# Tuning a helical minibinder against the phage protein Cox

The site on the regulatory phage protein Cox poses a problem of mixed chemistry. Its helices present aromatic and aliphatic side chains among polar ones, while the adjoining loops offer positive charges and exposed backbone. A binder has to cover the oily surface without leaving polar groups buried and unpaired. The starting point is a helical minibinder of 63 residues.

Target sequence: MIKSDHTGQYPVDAVTIEKFSELIGKTDEAVRLMIKREKLPVVDFKDPNKPNSRVSETWIYLPEFNRIVQEAYFNRPAEERDAWLKWLGL

Starting binder: SIYPIVFMNVQEALRRGLSEDQVRAIVAELRDEIRRAERSGDPREQQETAARLAASFRRKLAQ

Co-folded model of the target and the binder:
């Protein structure tokens, strides 16, 4: 499923922590904790004008995140997924 | 598919303290949009719809 040219993002397939928090309904702090515990696929950007800064821009790599989420969801038995959707009215 | 992201948003809303009834009511408000995003298969529409669902849960949690 995941190839960089198939994620639907042009031309970069990553989002900031703030945007990612909005997408999945978690706080920025919760997302940072997930990153610290190595639960999220990330890329780090270092400002070339600040090579000695300890601050890096951490972005979430959406194609790999989406692959993980789809795998977790679809590994459930179809009966459980269908019952869950029915419970939600979807 | 938008359903994996909807599942995640729902589980997080429940974990943060919304009741099952509150979650179902908010999903019902967005049901047609969620189904349309699923049928379209458009990743951008799916992302936008998921963000609207997450925002609705956040608003309810803040009350």
């Amino acid at each position: 499923m995941i190839k960089s040219d198939h994620t639907g993002q042009y031309p970069v397939d990553a989002v900031t922590i703030e945007k990612f928090s909005e997408l999945i309904g978690k706080t920025d702090e919760a997302v940072r904790l997930m990153i610290k515990r190595e639960k999220l696929p990330v890329v780090d950007f270092k400002d070339p004008n600040k090579p000695n800064s300890r601050v890096s821009e951490t972005w979430i790599y959406l194609p790999e995140f989406n692959r993980i989420v789809q795998e977790a969801y679809f590994n459930r038995p179809a009966e459980e997924r269908d019952a869950w959707l029915k419970w939600l009215g979807l | 598919s938008i359903y994996p992201i909807v599942f995640m948003n729902v589980q997080e809303a429940l974990r943060r303290g919304l009741s099952e009834d509150q979650v179902r009511a908010i999903v019902a408000e967005l049901r047609d949009e969620i189904r349309r995003a699923e049928r379209s298969g458009d990743p951008r529409e799916q992302q936008e719809t998921a963000a609207r669902l997450a925002a609705s849960f956040r608003r309810k949690l803040a009350q």

All structures and binding outcomes here are computed, not measured. Each design is made from, and compared with, the best one so far, called the template. Changes are always to the binder.

## 1. I5Y

I5Y, in the first helix, is predicted to boost binding. The original isoleucine only grazes the target's Phe65, Asn66 and Val69. Tyrosine settles against Val69 and forms a hydrogen bond to Asn66. A ring tipped with a hydroxyl plausibly suits this spot, where a nonpolar side chain lies beside an amide. This design becomes the template.

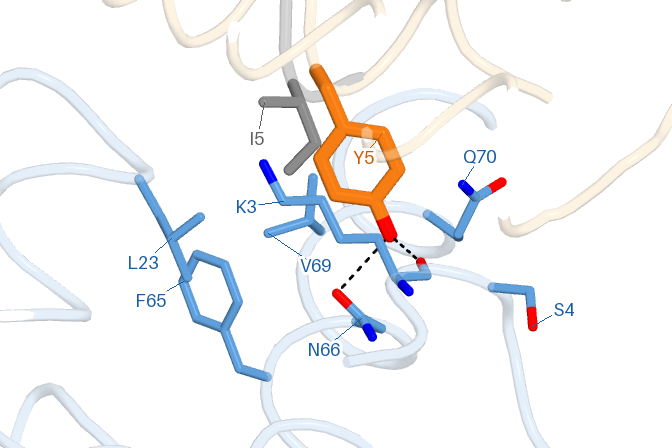
I5Y near the target's Phe65, Asn66, Val69 and Gln70, with the old side chain in gray, the new one in orange and target residues in blue. Throughout, dashed lines are the polar contacts of just the one model drawn; the text goes by what most predictions agree on, which may be fewer bonds.

## 2. Y3R and R31L

With Y3R in the first helix and R31L in the second, the modelled interaction gets much weaker. The binder's Tyr3 lies against the target's Tyr73, Leu85 and Leu90, and arginine no longer holds Leu90. Leucine at position 31 keeps its own contact with Leu90 but cannot make the old side-chain hydrogen bond to the target's Gly89 backbone. The binder's Val27 and Arg35 also lose Leu90. A looser grip on the target's C-terminal tail is the likely cost, and either change could cause it. The template stays.

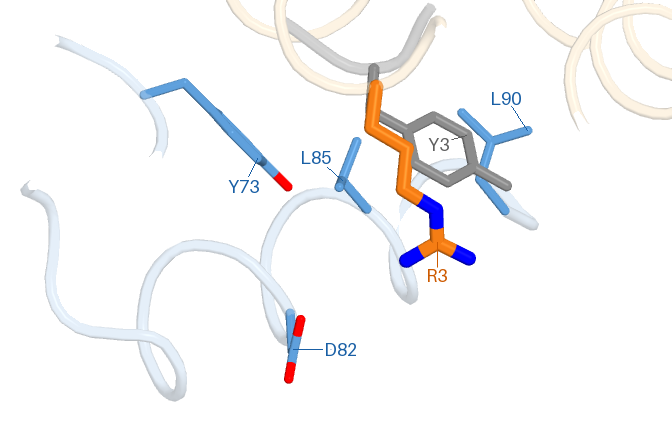
Y3R beside the target's Tyr73, Asp82, Leu85 and Leu90.

## 3. S1M and Y5N

Combining S1M, at the N terminus, with Y5N gives a design that ranks worse. Methionine keeps the serine's contact with the target's Phe74, but a backbone hydrogen bond to Gln70 disappears. Asparagine only brushes the target's Asn66 and Val69, apparently too short to reproduce the tyrosine's hydrogen bond and packing. Elsewhere, the binder's Arg24 and Arg31 gain hydrogen bonds to target backbone, while Arg31 and Arg35 let go of the target's Leu90. The effects of the changes cannot be separated, and neither is kept.

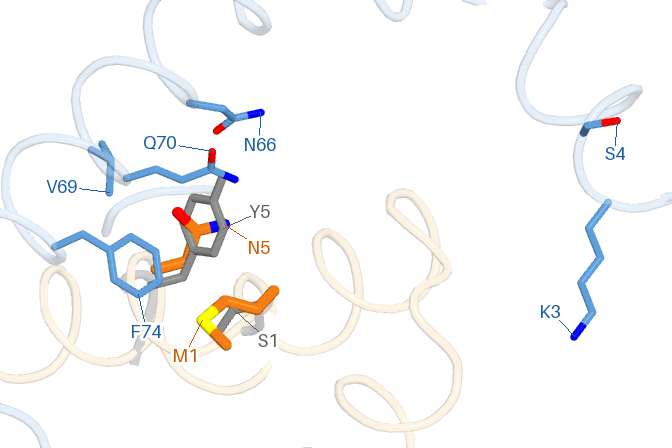
S1M and Y5N with the target's Asn66, Val69, Gln70 and Phe74.

## 4. P4D and E12Q

P4D and E12Q, both in the first helix, are predicted to diminish binding greatly. In the template, Pro4 nestles among the target's Val69, Gln70, Tyr73 and Phe74, and Glu12 forms a salt bridge with the target's Lys26. The new design cannot be placed reliably on the target, so its contacts are unknown. Adding charge to a largely nonpolar patch and removing it from an ion pair could both be costly. The pair is dropped.

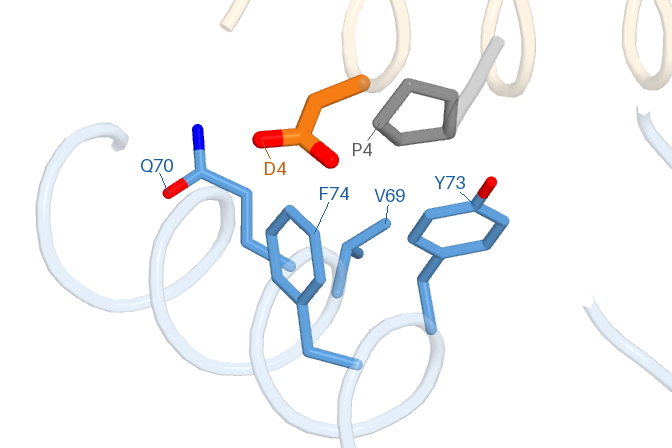
P4D among the target's Val69, Gln70, Tyr73 and Phe74.

## 5. P4W and Q47F

Predicted affinity decreases sharply with P4W and Q47F. The binder's Gln47, in the third helix, has no lasting contact with the target in this template, whereas Pro4 is closely surrounded. No trustworthy bound arrangement emerges. Tryptophan may be too large for the proline's space, though a contribution from Q47F cannot be excluded. The template stands.

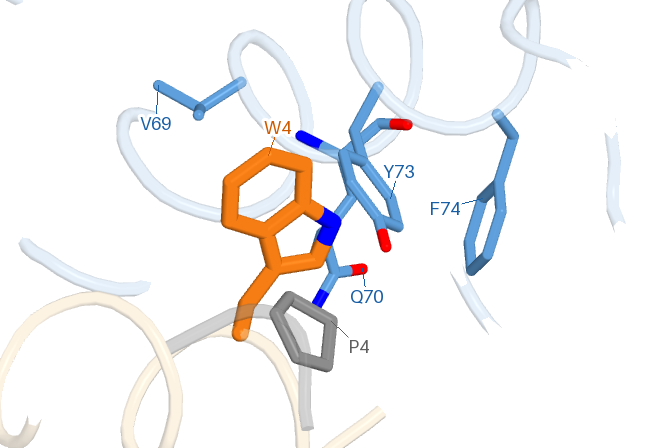
P4W with the target's Val69, Gln70, Tyr73 and Phe74.

## 6. V10T

V10T, in the first helix, is predicted to be neutral. Valine rests against the target's Trp84 and Leu88, and threonine retains only Leu88. Threonine has nearly the same branched shape, which may explain why a hydroxyl is tolerated in place of a methyl group. The template keeps valine.

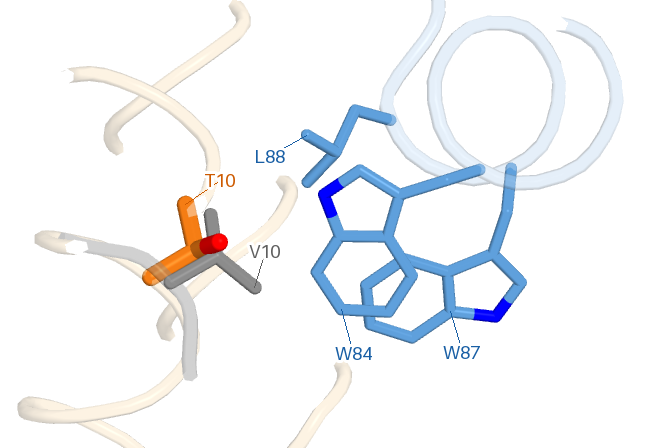
V10T next to the target's Trp84, Trp87 and Leu88.

## 7. A55Q

The design with A55Q, in the third helix, ranks about the same as the template. Alanine makes no consistent contact, and the longer glutamine just reaches the target's Glu22. So light a touch probably adds little, and the change is not adopted here.

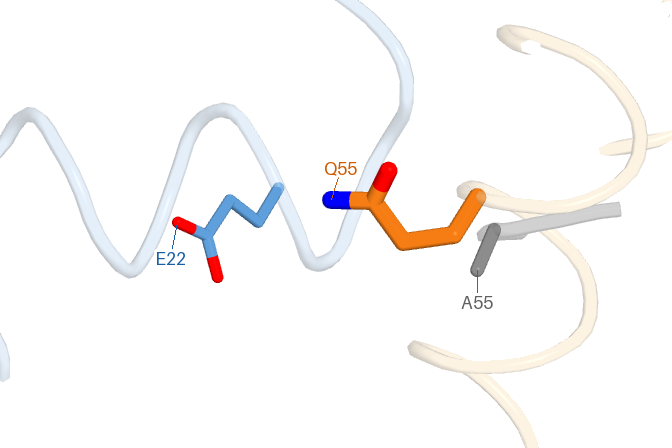
A55Q and the target's Glu22.

## 8. P4D

On its own, P4D is predicted to be strongly deleterious. Proline's fit against the target's Val69, Gln70, Tyr73 and Phe74 gives way to a complex too uncertain to interpret. This change is therefore enough for a large loss like that in design 4, while the effect of E12Q remains unknown. A carboxylate here would probably have to shed water with no positive partner to compensate. Proline stays.

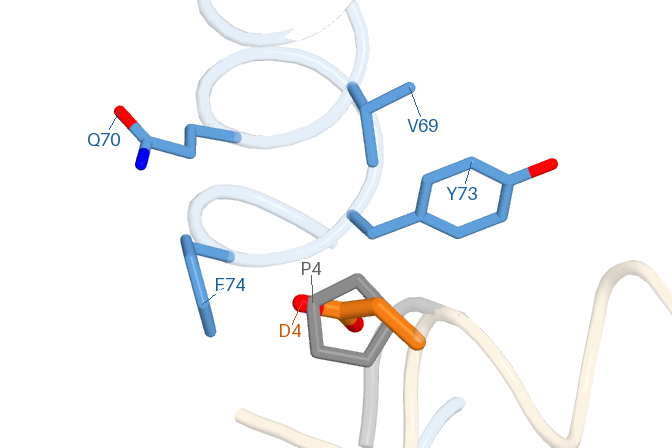
P4D alongside the target's Val69, Gln70, Tyr73 and Phe74.

## 9. P43V

P43V leaves predicted affinity essentially unchanged. The position lies at the start of the third helix, and neither proline nor valine engages the target steadily. The result fits a residue outside the interface, and the template is retained.

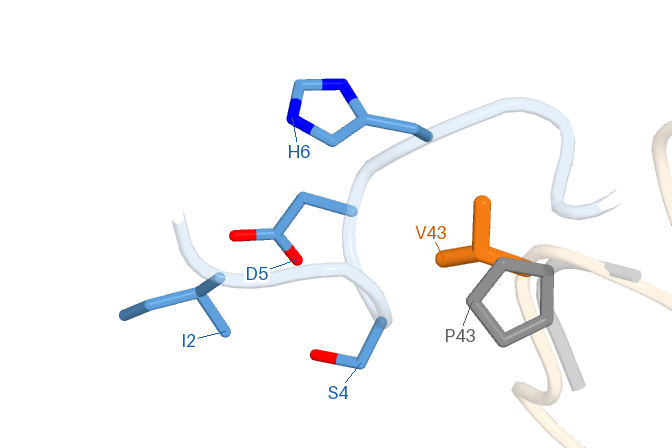
P43V with the target's Ile2, Ser4, Asp5 and His6.

## 10. V6A and V23N

The design carrying V6A in the first helix and V23N in the second ranks far worse. In the template, Val6 skims the target's Leu88 and Leu90, and Val23 skims Leu88. The new design finds no dependable placement, and such faint contacts do not explain so large a loss. The valines may help hold the binder's own helices together, but that is conjecture. Both changes are discarded.

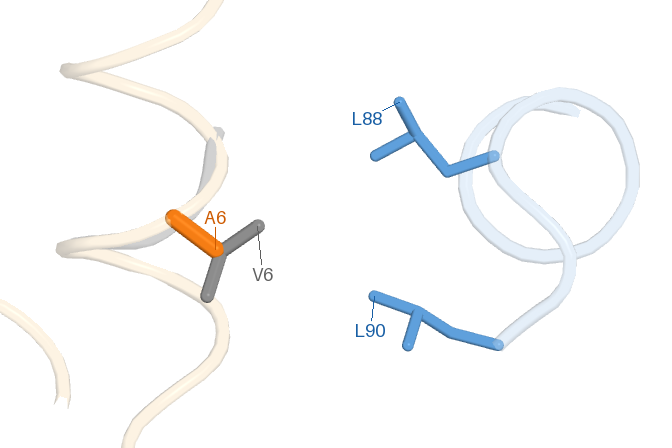
V6A near the target's Leu88 and Leu90, with the variant laid onto the earlier design's pose.

## 11. V27W and A54Q

V27W in the second helix and A54Q in the third make the modelled interaction far weaker. Tryptophan keeps the valine's contacts with the target's Leu88 and Leu90. Glutamine leans on the target's Ile24, where alanine only grazes the stretch from Glu22 to Gly25. However, the binder's Ile34 and Arg35 both lose Leu90. The bulky indole may displace the target's tail, although neither change is tested alone. The template stays.

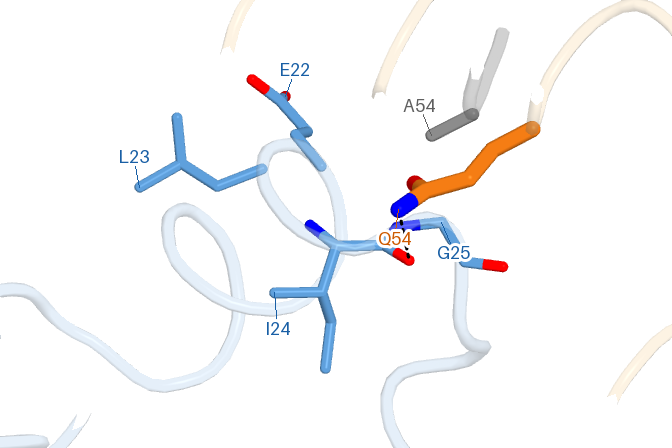
A54Q beside the target's Glu22, Leu23, Ile24 and Gly25.

## 12. P4F

P4F is predicted to diminish binding severely. The proline's seat by the target's Val69, Gln70, Tyr73 and Phe74 has no reliable counterpart in the new model. Phenylalanine is nonpolar, so charge cannot be the only hazard at this position. Together with the aspartate and tryptophan designs, this suggests a tight space that accepts neither charge nor bulk. The change is dropped.

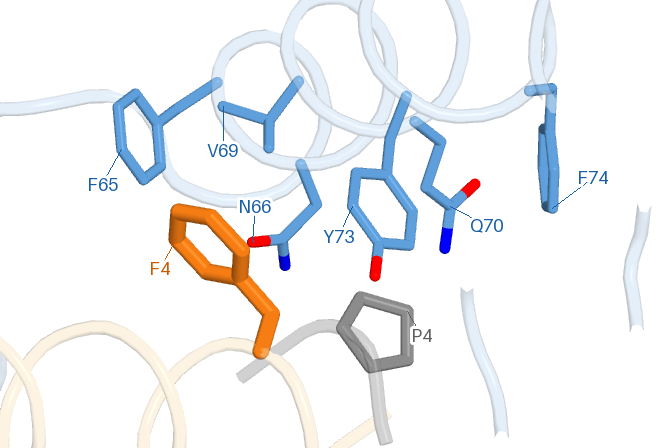
P4F with the target's Phe65, Asn66, Val69, Gln70, Tyr73 and Phe74.

## 13. R16D

Predicted affinity increases with R16D, at the end of the first helix. Arginine donates a hydrogen bond to the backbone of the target's Gly25, whereas aspartate has no steady partner. The benefit may be electrostatic, since the change removes positive charge near the target's Lys26, and the binder's Arg15 no longer sits close to that lysine.

Other contacts shift too. The binder's Arg24 and Gln47 gain hydrogen bonds to the backbone of the target's Trp87 and Leu23, respectively. Its Ser1 loses the bond to the target's Gln70, and its Glu12 lies less snugly against Lys26. This design, carrying I5Y and R16D, becomes the template.

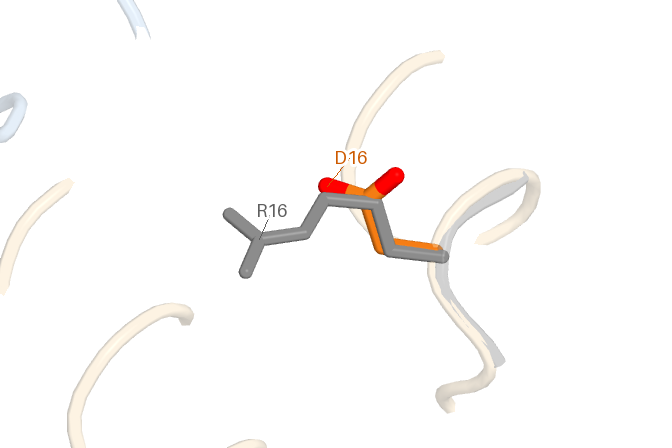
R16D with the old binder laid onto the new pose and no target residue near enough to draw.

## 14. F7Q

F7Q, in the first helix, ranks far worse. Phenylalanine lies against the target's Tyr73, Arg76 and Trp84, and glutamine keeps the aromatic neighbours but loses Arg76. The binder's Pro4 also slips off the target's Phe74, its Arg24 and Gln47 lose their new hydrogen bonds, and its Arg15 again approaches the target's Lys26. A flexible amide seems a poor substitute for a ring that can fill the space between aromatic groups and an arginine. Phenylalanine is retained.

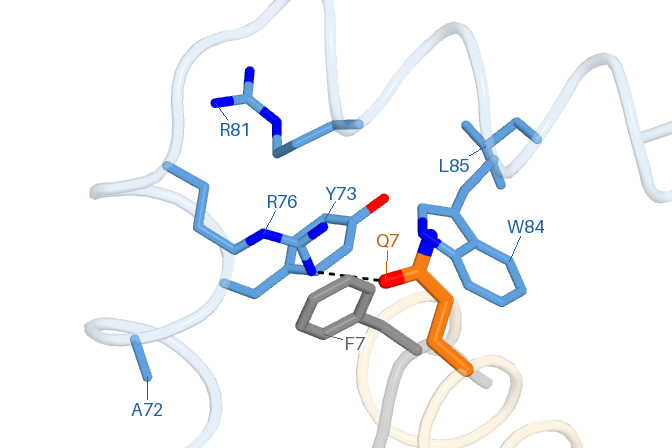
F7Q among the target's Tyr73, Arg76, Trp84 and Leu85.

## 15. P4A

The modelled interaction gets weaker with P4A. Alanine still meets the target's Val69, Gln70 and Tyr73 but misses Phe74. The binder's Tyr5 and Gln47 lose hydrogen bonds to the target's Gln70 and Leu23, respectively, although Ser1 regains its own to Gln70. Against the target's Trp84, the binder's Gln11 replaces Val6. The loss is milder than with aspartate or phenylalanine, suggesting that a small nonpolar residue fits but fills the space less well than proline. The template is unchanged.

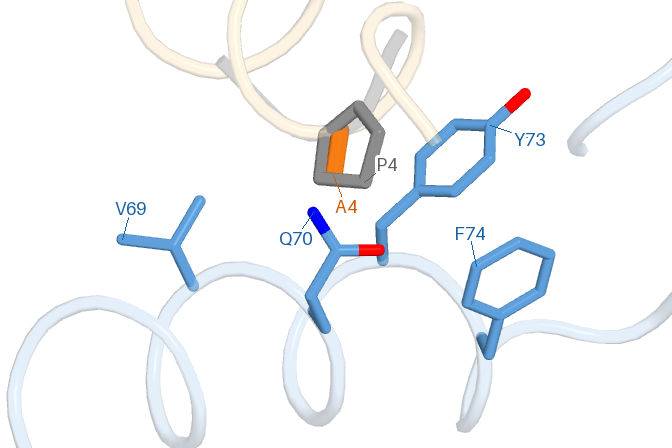
P4A beside the target's Val69, Gln70, Tyr73 and Phe74.

## 16. M8F and A55Q

Together, M8F in the first helix and A55Q in the third are predicted to be beneficial. Phenylalanine keeps the methionine's contacts with the target's Phe65 and Val69 and extends to Ile24. Where alanine only brushes the target's Gly25, glutamine forms a hydrogen bond to the Glu22 backbone.

The binder's Asp16 now makes a salt bridge with the target's Lys26, and Glu12 closes against that lysine again. The binder's Ala54 shifts from Gly25 to Ile24, which its Ala51 leaves, and its Gln47 loses the bond to the target's Leu23.

Fuller coverage of the nonpolar patch is a plausible source of the gain. A55Q is neutral in design 7, but that is a different template and M8F is not tested alone, so the credit stays with the pair. Both enter the template.

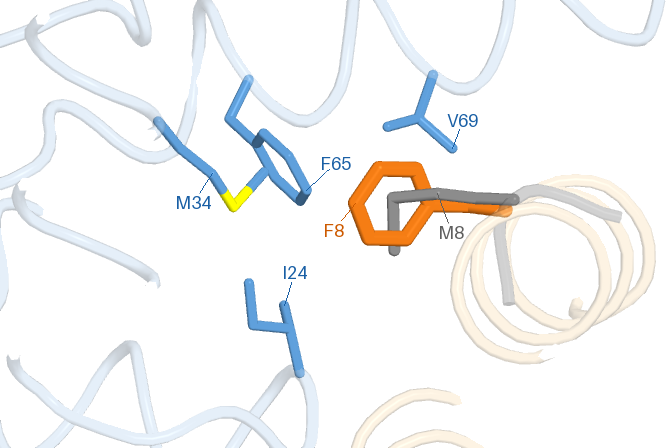
M8F with the target's Ile24, Met34, Phe65 and Val69.

## 17. Q47T

Q47T, in the third helix, makes no appreciable difference to predicted binding. Neither glutamine nor threonine holds a persistent contact with the target in this setting, which probably explains the tolerance. The template keeps glutamine.

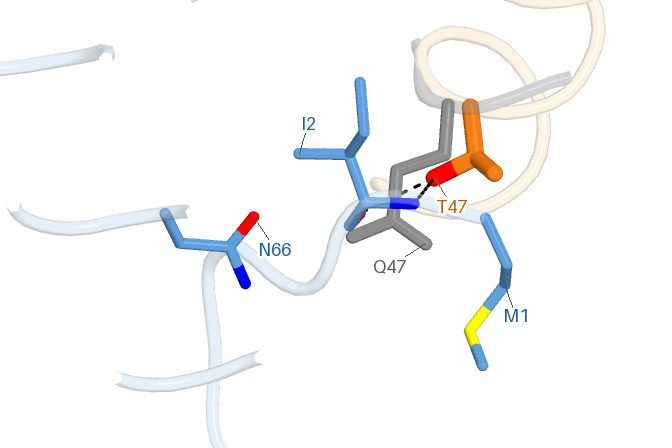
Q47T with the target's Met1, Ile2 and Asn66.

## The resulting binder

The best overall is design 16, which carries I5Y, M8F, R16D and A55Q and ranks far better than the starting binder.

Final sequence: SIYPYVFFNVQEALRDGLSEDQVRAIVAELRDEIRRAERSGDPREQQETAARLAQSFRRKLAQ

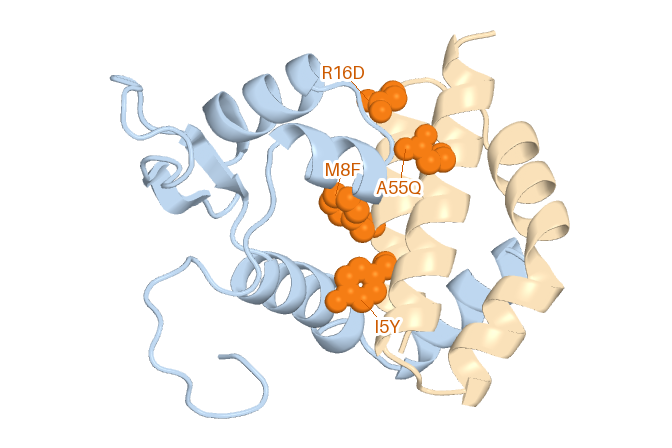
The whole final complex, with the target in pale blue, the binder in pale orange and the side chains changed by I5Y, M8F, R16D and A55Q as orange spheres.

## What this target wants from a binder

The predictions favor a first helix that presents aromatic rings around a compact proline. The binder's Pro4 fits against the target's Val69, Gln70, Tyr73 and Phe74, and every replacement tried ranks worse. Position 5 suits tyrosine, which covers the target's Val69 and hydrogen-bonds to Asn66 and Gln70. Position 7 favors phenylalanine against the target's Tyr73, Arg76 and Trp84. Phenylalanine at position 8, reaching the target's Ile24, is favored in combination with glutamine at 55, which bonds to the Glu22 backbone.

The target's C-terminal stretch, from Trp84 to Leu90, is held by the binder's Tyr3, Val6, Val10, Val27 and Ile34, while Arg24, Arg31 and Arg35 bond to its backbone. Designs that loosen the hold on the target's Leu90 rank worse, although each carries paired changes. Near the target's Lys26, the models favor acidic side chains, with the binder's Glu12 and Asp16 forming salt bridges.

The predictions argue against charge or bulk at position 4 and against trading the ring at position 7 for a polar amide. With less certainty, they also disfavor crowding the target's tail or placing positive charge near its Lys26. Threonine at position 10 or 47 and valine at 43 appear tolerated, but bring no predicted gain.